Biochemist: The target is a DUF3630 family protein from Bacteroidota: MEISFQQIILPNNCIVNKNVFSTYDPEIEYSEEKSLAYLQEDLLQLEFKNLNLVIDLGWYGESRGNLGAFKIYVIKDFDWENPIKIETSKSQKEITLKLEQILSEIPN

The starting design is a nanobody: QLQLVESGGGLVQAGGSMRLSCAASGTGETGAVGWHRQAPGKQRELVAKIDGDDTWYDDSVKGRFTISRDNTKNTVYLQMNSLKVEDTAVYYCAANLLGNLKKAYWGQGTQVTVSS

The predicted pose of the binder on its target:
Amino acid sequence: MEISFQQIILPNNCIVNKNVFSTYDPEIEYSEEKSLAYLQEDLLQLEFKNLNLVIDLGWYGESRGNLGAFKIYVIKDFDWENPIKIETSKSQKEITLKLEQILSEIPN
Amino acid sequence: QLQLVESGGGLVQAGGSMRLSCAASGTGETGAVGWHRQAPGKQRELVAKIDGDDTWYDDSVKGRFTISRDNTKNTVYLQMNSLKVEDTAVYYCAANLLGNLKKAYWGQGTQVTVSS
């Protein structure tokens, strides 16, 4: 299966601090080599400066196996200890849909 | 990593002024720096933020509080004027490392008490 950057429609009011989020899904076609290449804790980070909001997507857990998961943290006001939302999925497709839903809820 | 130390708190009469300092030490430069406050029984809330040349203020403090930064001293200040009893809280600073928003570093806080 060909792997590319995941296409995501972004709101006008965000800054992309990092985006290496790919279409690789270890749940569909696991590969240790691809997992090491495409899964890491720092995949995508969006910043909404006027809202004091950060959306952070990464893969957490063992990259070589299938025991980890994608997580999205939504952080307001520097408070990484108390995220206002956390989404988790082992499925790349599901976590992409969750990200899109979160983005649809961001005020203009 | 970063260590943040607040200072300048204390007791002040309503209508008075006070300046808080947030001194950063450790490795790396601070990026965005925010001042938060927590009154008894309330949630901690961001009241002011400085990020490069940009500032942000909560509506409850606009026109009364001014945040500023001295990069040569690695210190961020909060000038608080026209203080109200409602401003009574423990004030905390928080900062990211420059270019890294994944984790914030927090100070231990400084008490501000505004008496009527």

How does it sit on the target?

Structural biologist: All the structures and binding effects here come from computation, not from measurement at the bench. Numbering is sequential along each chain, with no antibody scheme.

The binder surrounds a target loop residue, Phe78, with Ala32 from CDR1, Lys49 from CDR2, Ala94, Asn96 and Ala104 from CDR3, and the framework's His36, Leu46 and Trp106. Binder Lys102 forms salt bridges with target Asp42 and Asp56, while binder Asp51 pairs with the target's own Lys49.

Biochemist: Does the Lys103Gly variant gain or lose affinity relative to that design?

Structural biologist: It is predicted to gain affinity, and becomes the current lead. This CDR3 position only grazes target Trp80 with either residue. Nearby, binder Leu101 trades its contacts with target Glu47 and Trp80 for packing against Lys18 and a backbone hydrogen bond to Gln45. Glycine may let the loop settle more comfortably, since it allows backbone angles that other residues resist.

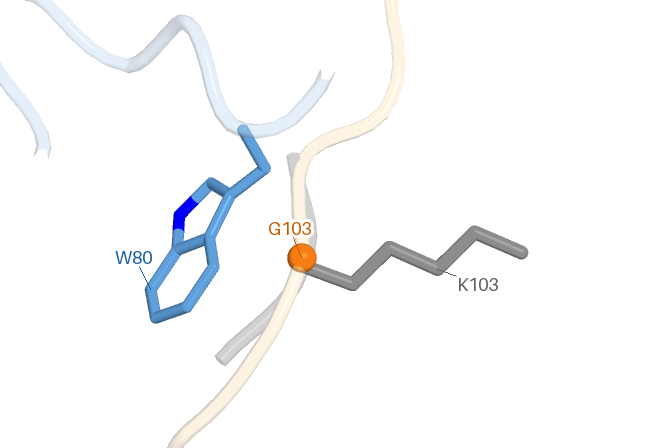
Lys103Gly beside target Trp80, with the old side chain in gray, the new residue in orange and the target in blue. Each close-up shows one of several predicted models, with close polar atoms joined by dashes; the description keeps to bonds found in a majority of the models.

Biochemist: Suppose someone swaps in Asp51Tyr + Ala95His. Is that an upgrade for binding?

Structural biologist: No, a large predicted downgrade, with no reliable placement on the target. In the current lead, CDR2's Asp51 makes a salt bridge with target Lys49, and CDR3's Ala95 lightly touches target Phe78. The pair removes a charge and adds two bulky rings, so either substitution could be responsible.

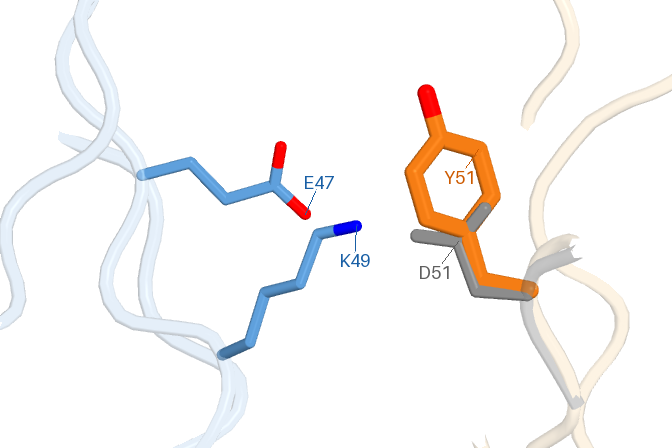
Asp51Tyr with target Glu47 and Lys49, the variant laid onto the earlier design's pose.

Biochemist: What's the verdict on Leu101Ile + Lys102Glu?

Structural biologist: Unfavourable, with much weaker predicted binding. In CDR3, Lys102 pairs with target Asp42 and Asp56 and hydrogen-bonds to Tyr60 and the Glu41 backbone. Glutamate loses those bonds and puts a negative charge beside both aspartates. The binder shifts, with Ile101 lying against target Gln45, Glu47 and Val54. Charge repulsion is a plausible cause, though the two substitutions are not separated.

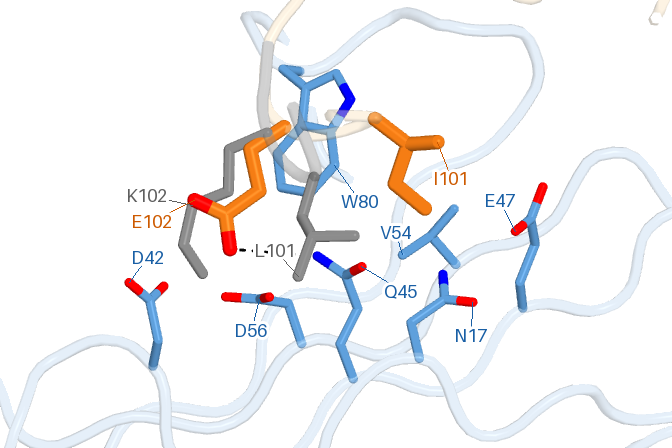
Leu101Ile + Lys102Glu near target Asp42, Gln45, Glu47, Val54, Asp56 and Trp80, the old binder laid onto the new pose.

Biochemist: Does Ala94Tyr gain or lose affinity against the current lead?

Structural biologist: It loses a great deal in the prediction. Ala94, at the base of CDR3, rests its methyl group against target Phe78. With tyrosine, no dependable complex emerges, probably because a second ring needs the space that Phe78 occupies.

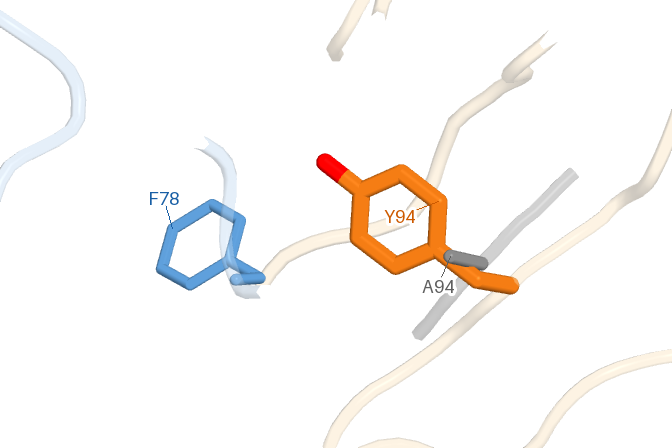
Ala94Tyr beside target Phe78.

Biochemist: Would swapping in Lys102Gly + Gly103Lys be an upgrade?

Structural biologist: No, a steep computed downgrade, leaving the binder's position uncertain. The lysine effectively moves one step along CDR3, from the acidic patch at target Asp42 and Asp56 to a position that scarcely meets the target. Net charge is unchanged, which suggests that the exact placement of the charge matters.

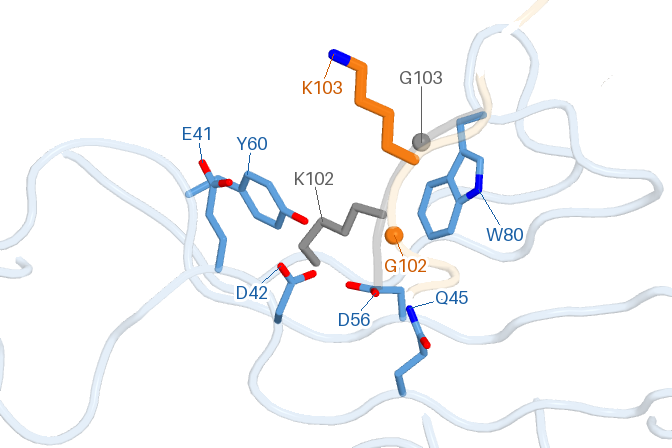
Lys102Gly + Gly103Lys with target Glu41, Asp42, Gln45, Asp56, Tyr60 and Trp80.

Biochemist: What's the verdict on Trp56Gln + Asn96Tyr?

Structural biologist: Favourable: predicted binding improves greatly, and both join Gly103 in the current lead. In CDR2, Trp56 simply leans on target Asn52, whereas glutamine's amide hydrogen-bonds to Asn52 and to the backbone of target Lys49. In CDR3, Asn96 hardly reaches target Phe78, while tyrosine packs against both Phe78 and Trp80 and hydrogen-bonds to Trp80.

Binder Lys49 also gains contacts with target Lys49 and Asn52, and Leu101 returns to target Glu47. An amide seems suited to the polar site and a ring to the aromatic one, but this variant cannot divide the credit.

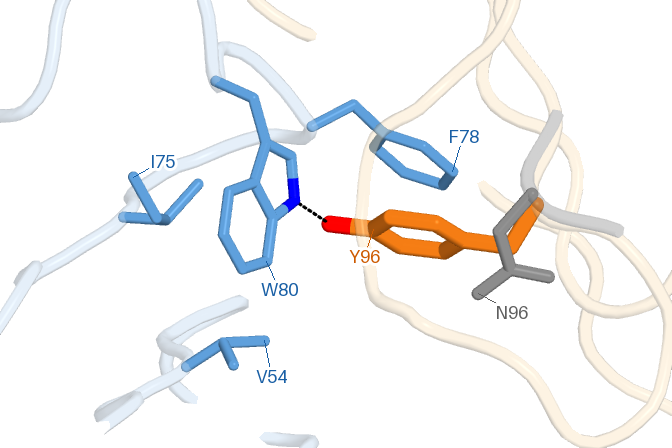
Asn96Tyr with target Val54, Ile75, Phe78 and Trp80.

Biochemist: Does Tyr96Gln gain or lose affinity relative to this new lead?

Structural biologist: It is predicted to lose affinity. Glutamine still meets target Phe78 but gives up both the packing and the hydrogen bond with Trp80. Binder Leu101 also loses its backbone bond to Trp80 and moves toward target Lys18, Asp42 and Gln45. Being able to hydrogen-bond is apparently not enough here.

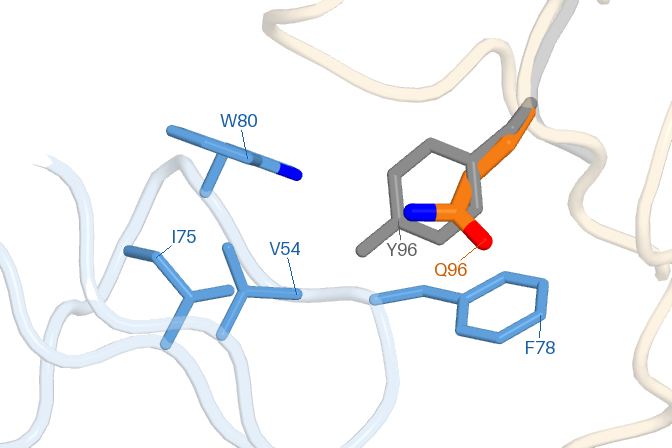
Tyr96Gln with target Val54, Ile75, Phe78 and Trp80.

Biochemist: Suppose Leu101Asn goes in. Is that an upgrade?

Structural biologist: No, a severe downgrade in the prediction, with no trustworthy bound arrangement. Leu101 lies against target Glu47, and its backbone hydrogen-bonds to Trp80. Asparagine could offer the same backbone bond, so the loss probably reflects the side chain, whose nonpolar bulk may hold CDR3 against the target's strands.

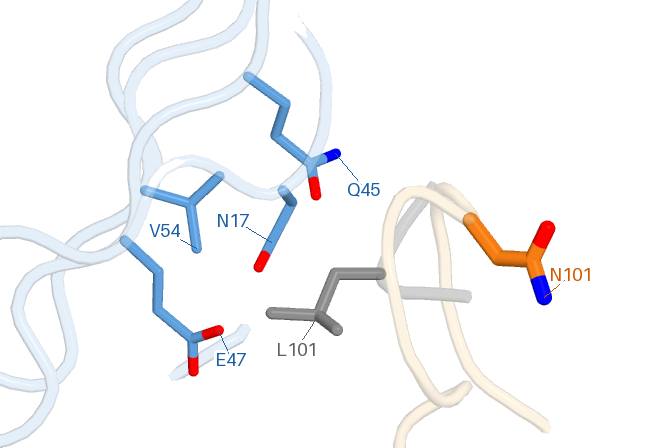
Leu101Asn with target Asn17, Gln45, Glu47 and Val54.

Biochemist: And the verdict on Tyr96Thr?

Structural biologist: Unfavourable, with weaker modelled binding. Threonine keeps contact with target Phe78 but not Trp80, and binder Leu101 rearranges as it does with Gln96. Threonine has a hydroxyl, but presumably on too short a side chain to stand in for tyrosine's.

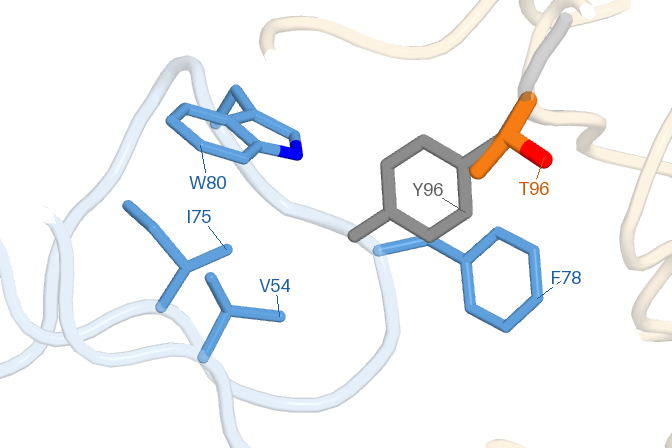
Tyr96Thr with target Val54, Ile75, Phe78 and Trp80.

Biochemist: Does affinity rise or fall with Asp51Ser?

Structural biologist: Computed affinity falls sharply, and the binder finds no convincing placement. Asp51 sits near the like-charged target Glu47, but it also forms the salt bridge with target Lys49. Serine removes the charge behind both interactions, and the result suggests that the attraction is worth more than the repulsion costs.

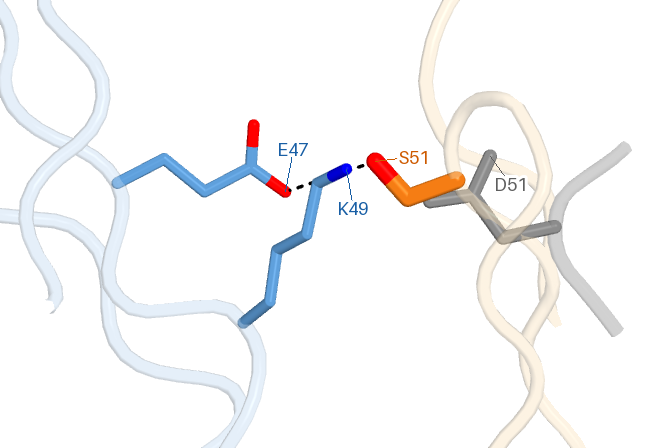
Asp51Ser with target Glu47 and Lys49.

Biochemist: Would Gly103His + Ala104Thr be an upgrade for binding?

Structural biologist: No, a large predicted downgrade. His103 makes no lasting target contact, where glycine brushes Trp80. Ala104 packs against target Phe78, whereas threonine hydrogen-bonds to that residue's backbone, and framework Arg44 gains a salt bridge with target Glu81. Those new bonds don't explain the drop. Lost glycine flexibility or lost alanine packing might.

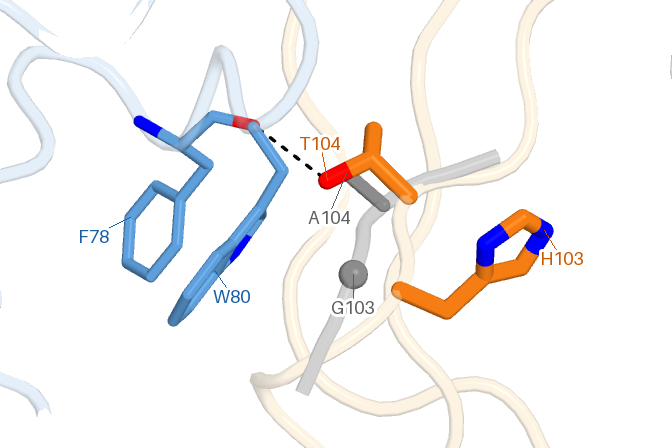
Gly103His + Ala104Thr with target Phe78 and Trp80.

Biochemist: What's the verdict on Ala95Tyr?

Structural biologist: Unfavourable: binding is expected to be far weaker, and no well-defined complex forms. Ala95 has only a glancing contact with target Phe78, so there is little direct interaction to lose. A large ring may instead disturb the base of CDR3, between two residues that do press on Phe78.

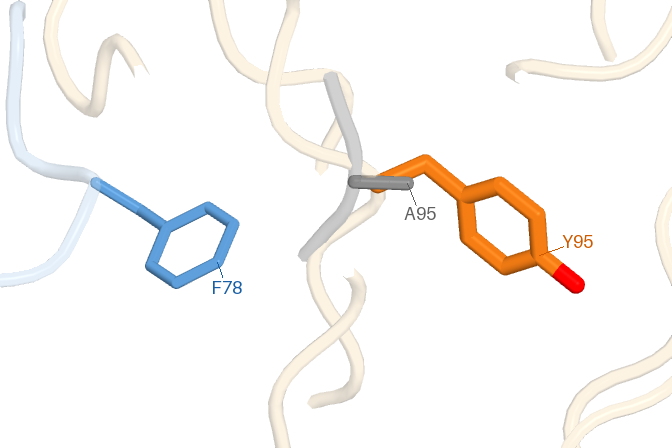
Ala95Tyr near target Phe78, the variant laid onto the earlier design's pose.

Biochemist: Does the Tyr96Phe variant gain or lose affinity?

Structural biologist: It loses heavily in the prediction. Only the hydroxyl is removed, yet the ring now contacts target Phe78 alone, losing both packing and hydrogen bond with Trp80. The hydroxyl may therefore help position the ring. The contacts don't explain why phenylalanine fares worse than glutamine or threonine.

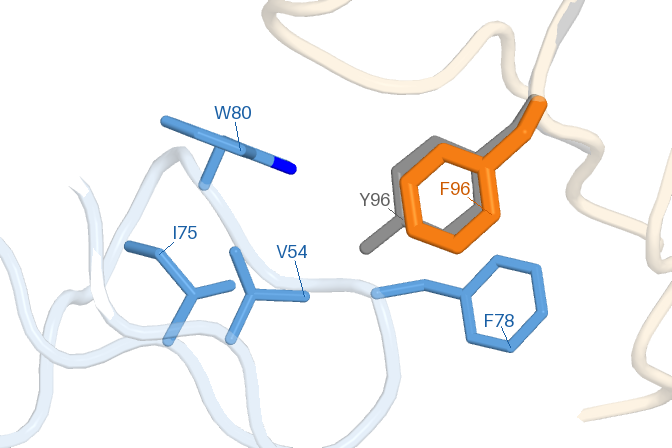
Tyr96Phe with target Val54, Ile75, Phe78 and Trp80.

Biochemist: Suppose the substitution is Tyr96Trp. An upgrade?

Structural biologist: No, a major computed downgrade, without a reliable bound structure. Tryptophan is aromatic and can donate a hydrogen bond, but it is wider than tyrosine and its donor points elsewhere. It probably cannot reproduce the fit against target Phe78 and Trp80.

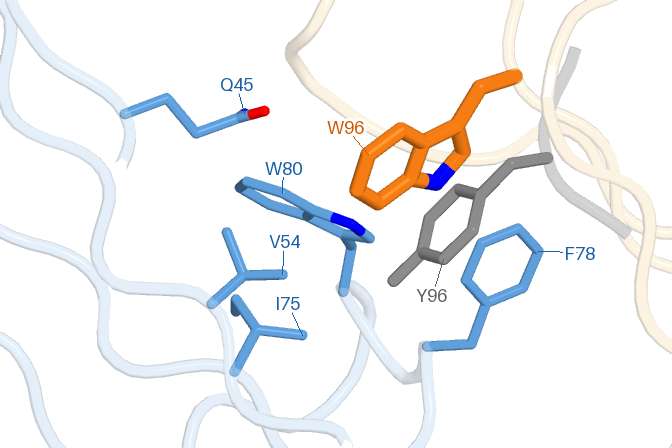
Tyr96Trp with target Gln45, Val54, Ile75, Phe78 and Trp80.

Biochemist: What's the verdict on Gly34Ala?

Structural biologist: Unfavourable, with weaker predicted binding. Gly34 in CDR1 just skims target Phe78, and alanine's methyl group makes fuller contact with it. More contact need not mean a better fit, and the methyl may intrude on room that the ring needs.

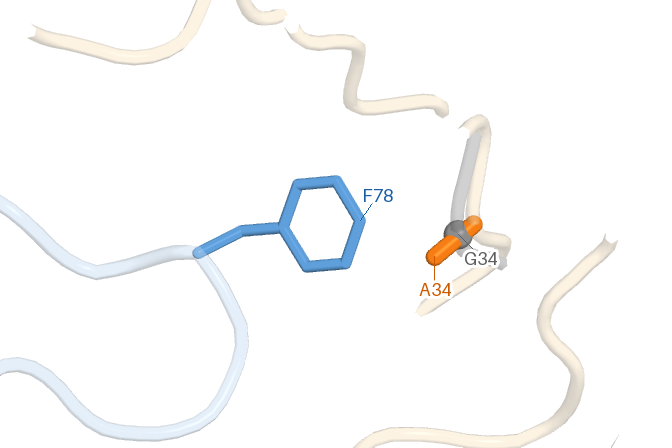
Gly34Ala beside target Phe78.

Biochemist: Does Gly34Val gain or lose affinity against the current lead?

Structural biologist: It is predicted to lose a great deal, and the binder's placement becomes uncertain. Valine puts a branched side chain where glycine has none. The decline from glycine to alanine to valine supports the idea that this position provides space for target Phe78.

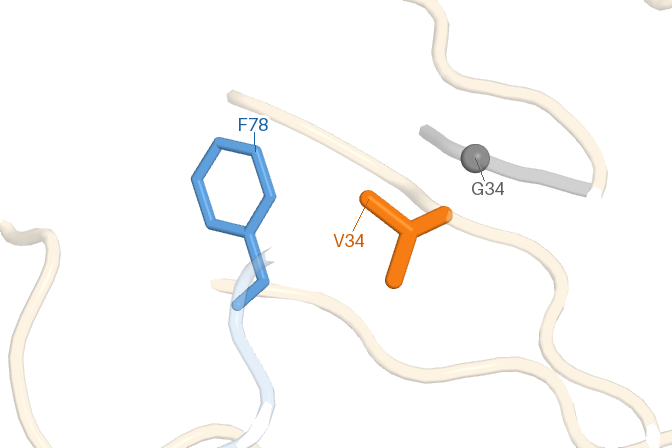
Gly34Val beside target Phe78.

Biochemist: Would swapping in Tyr96Arg be an upgrade?

Structural biologist: No, a downgrade in modelled binding. Arginine stays against target Phe78 and adds a salt bridge with Glu47, but loses tyrosine's contacts with Trp80. Binder Leu101 also leaves target Glu47 and Trp80 for Asn17, Lys18 and Asp42. The new charge pair apparently does not repay those losses.

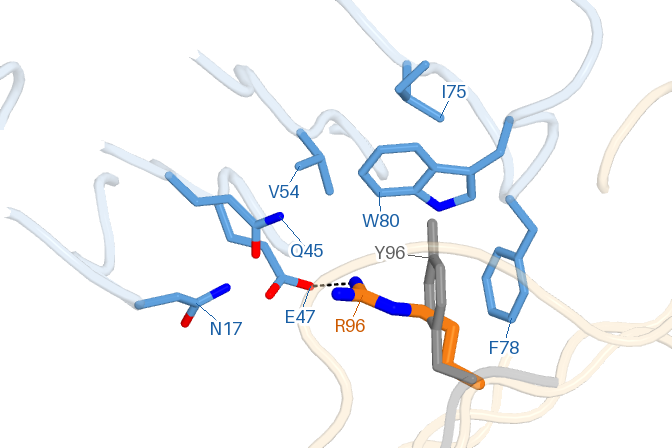
Tyr96Arg with target Asn17, Gln45, Glu47, Val54, Ile75, Phe78 and Trp80.

Biochemist: Which design comes out best overall?

Structural biologist: The one carrying Trp56Gln + Asn96Tyr + Lys103Gly. It is predicted to bind far better than the starting design, and its interface is modelled with confidence. Its sequence is: QLQLVESGGGLVQAGGSMRLSCAASGTGETGAVGWHRQAPGKQRELVAKIDGDDTQYDDSVKGRFTISRDNTKNTVYLQMNSLKVEDTAVYYCAAYLLGNLKGAYWGQGTQVTVSS

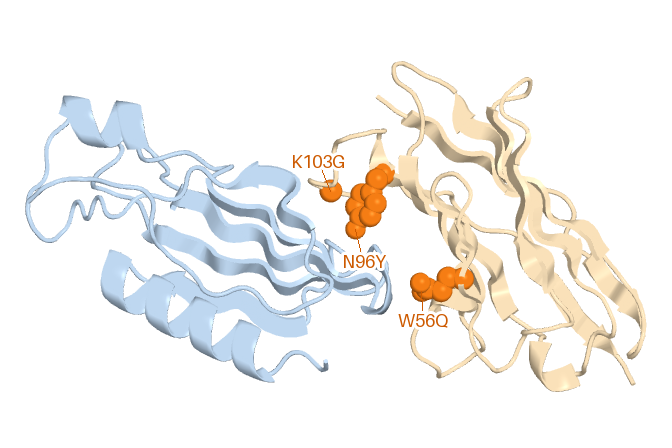
The whole final complex, with the target in pale blue, the binder in pale orange and the side chains that differ from the start as orange spheres.

Biochemist: So what does this target want from a binder?

Structural biologist: The predictions favor a pocket for target Phe78, walled by binder His36, Leu46, Lys49 and Trp106 and kept open by small residues such as Gly34, Ala94 and Ala104. At binder position 96 they favor tyrosine, the only residue tried there that is seen to engage both Phe78 and Trp80.

Around that pocket, they favor matched charges, with binder Lys102 at target Asp42 and Asp56, and binder Asp51 at target Lys49. They also favor nonpolar leucine at 101 and glycine at 103. Binder Gln56 adds hydrogen bonds around target Asn52, though its separate contribution is unknown.

The changes to avoid, on these predictions, are added bulk at binder positions 34, 94 and 95, a small polar replacement for Leu101, loss of the charge at 51 or 102, and any trade of Tyr96 that gives up target Trp80.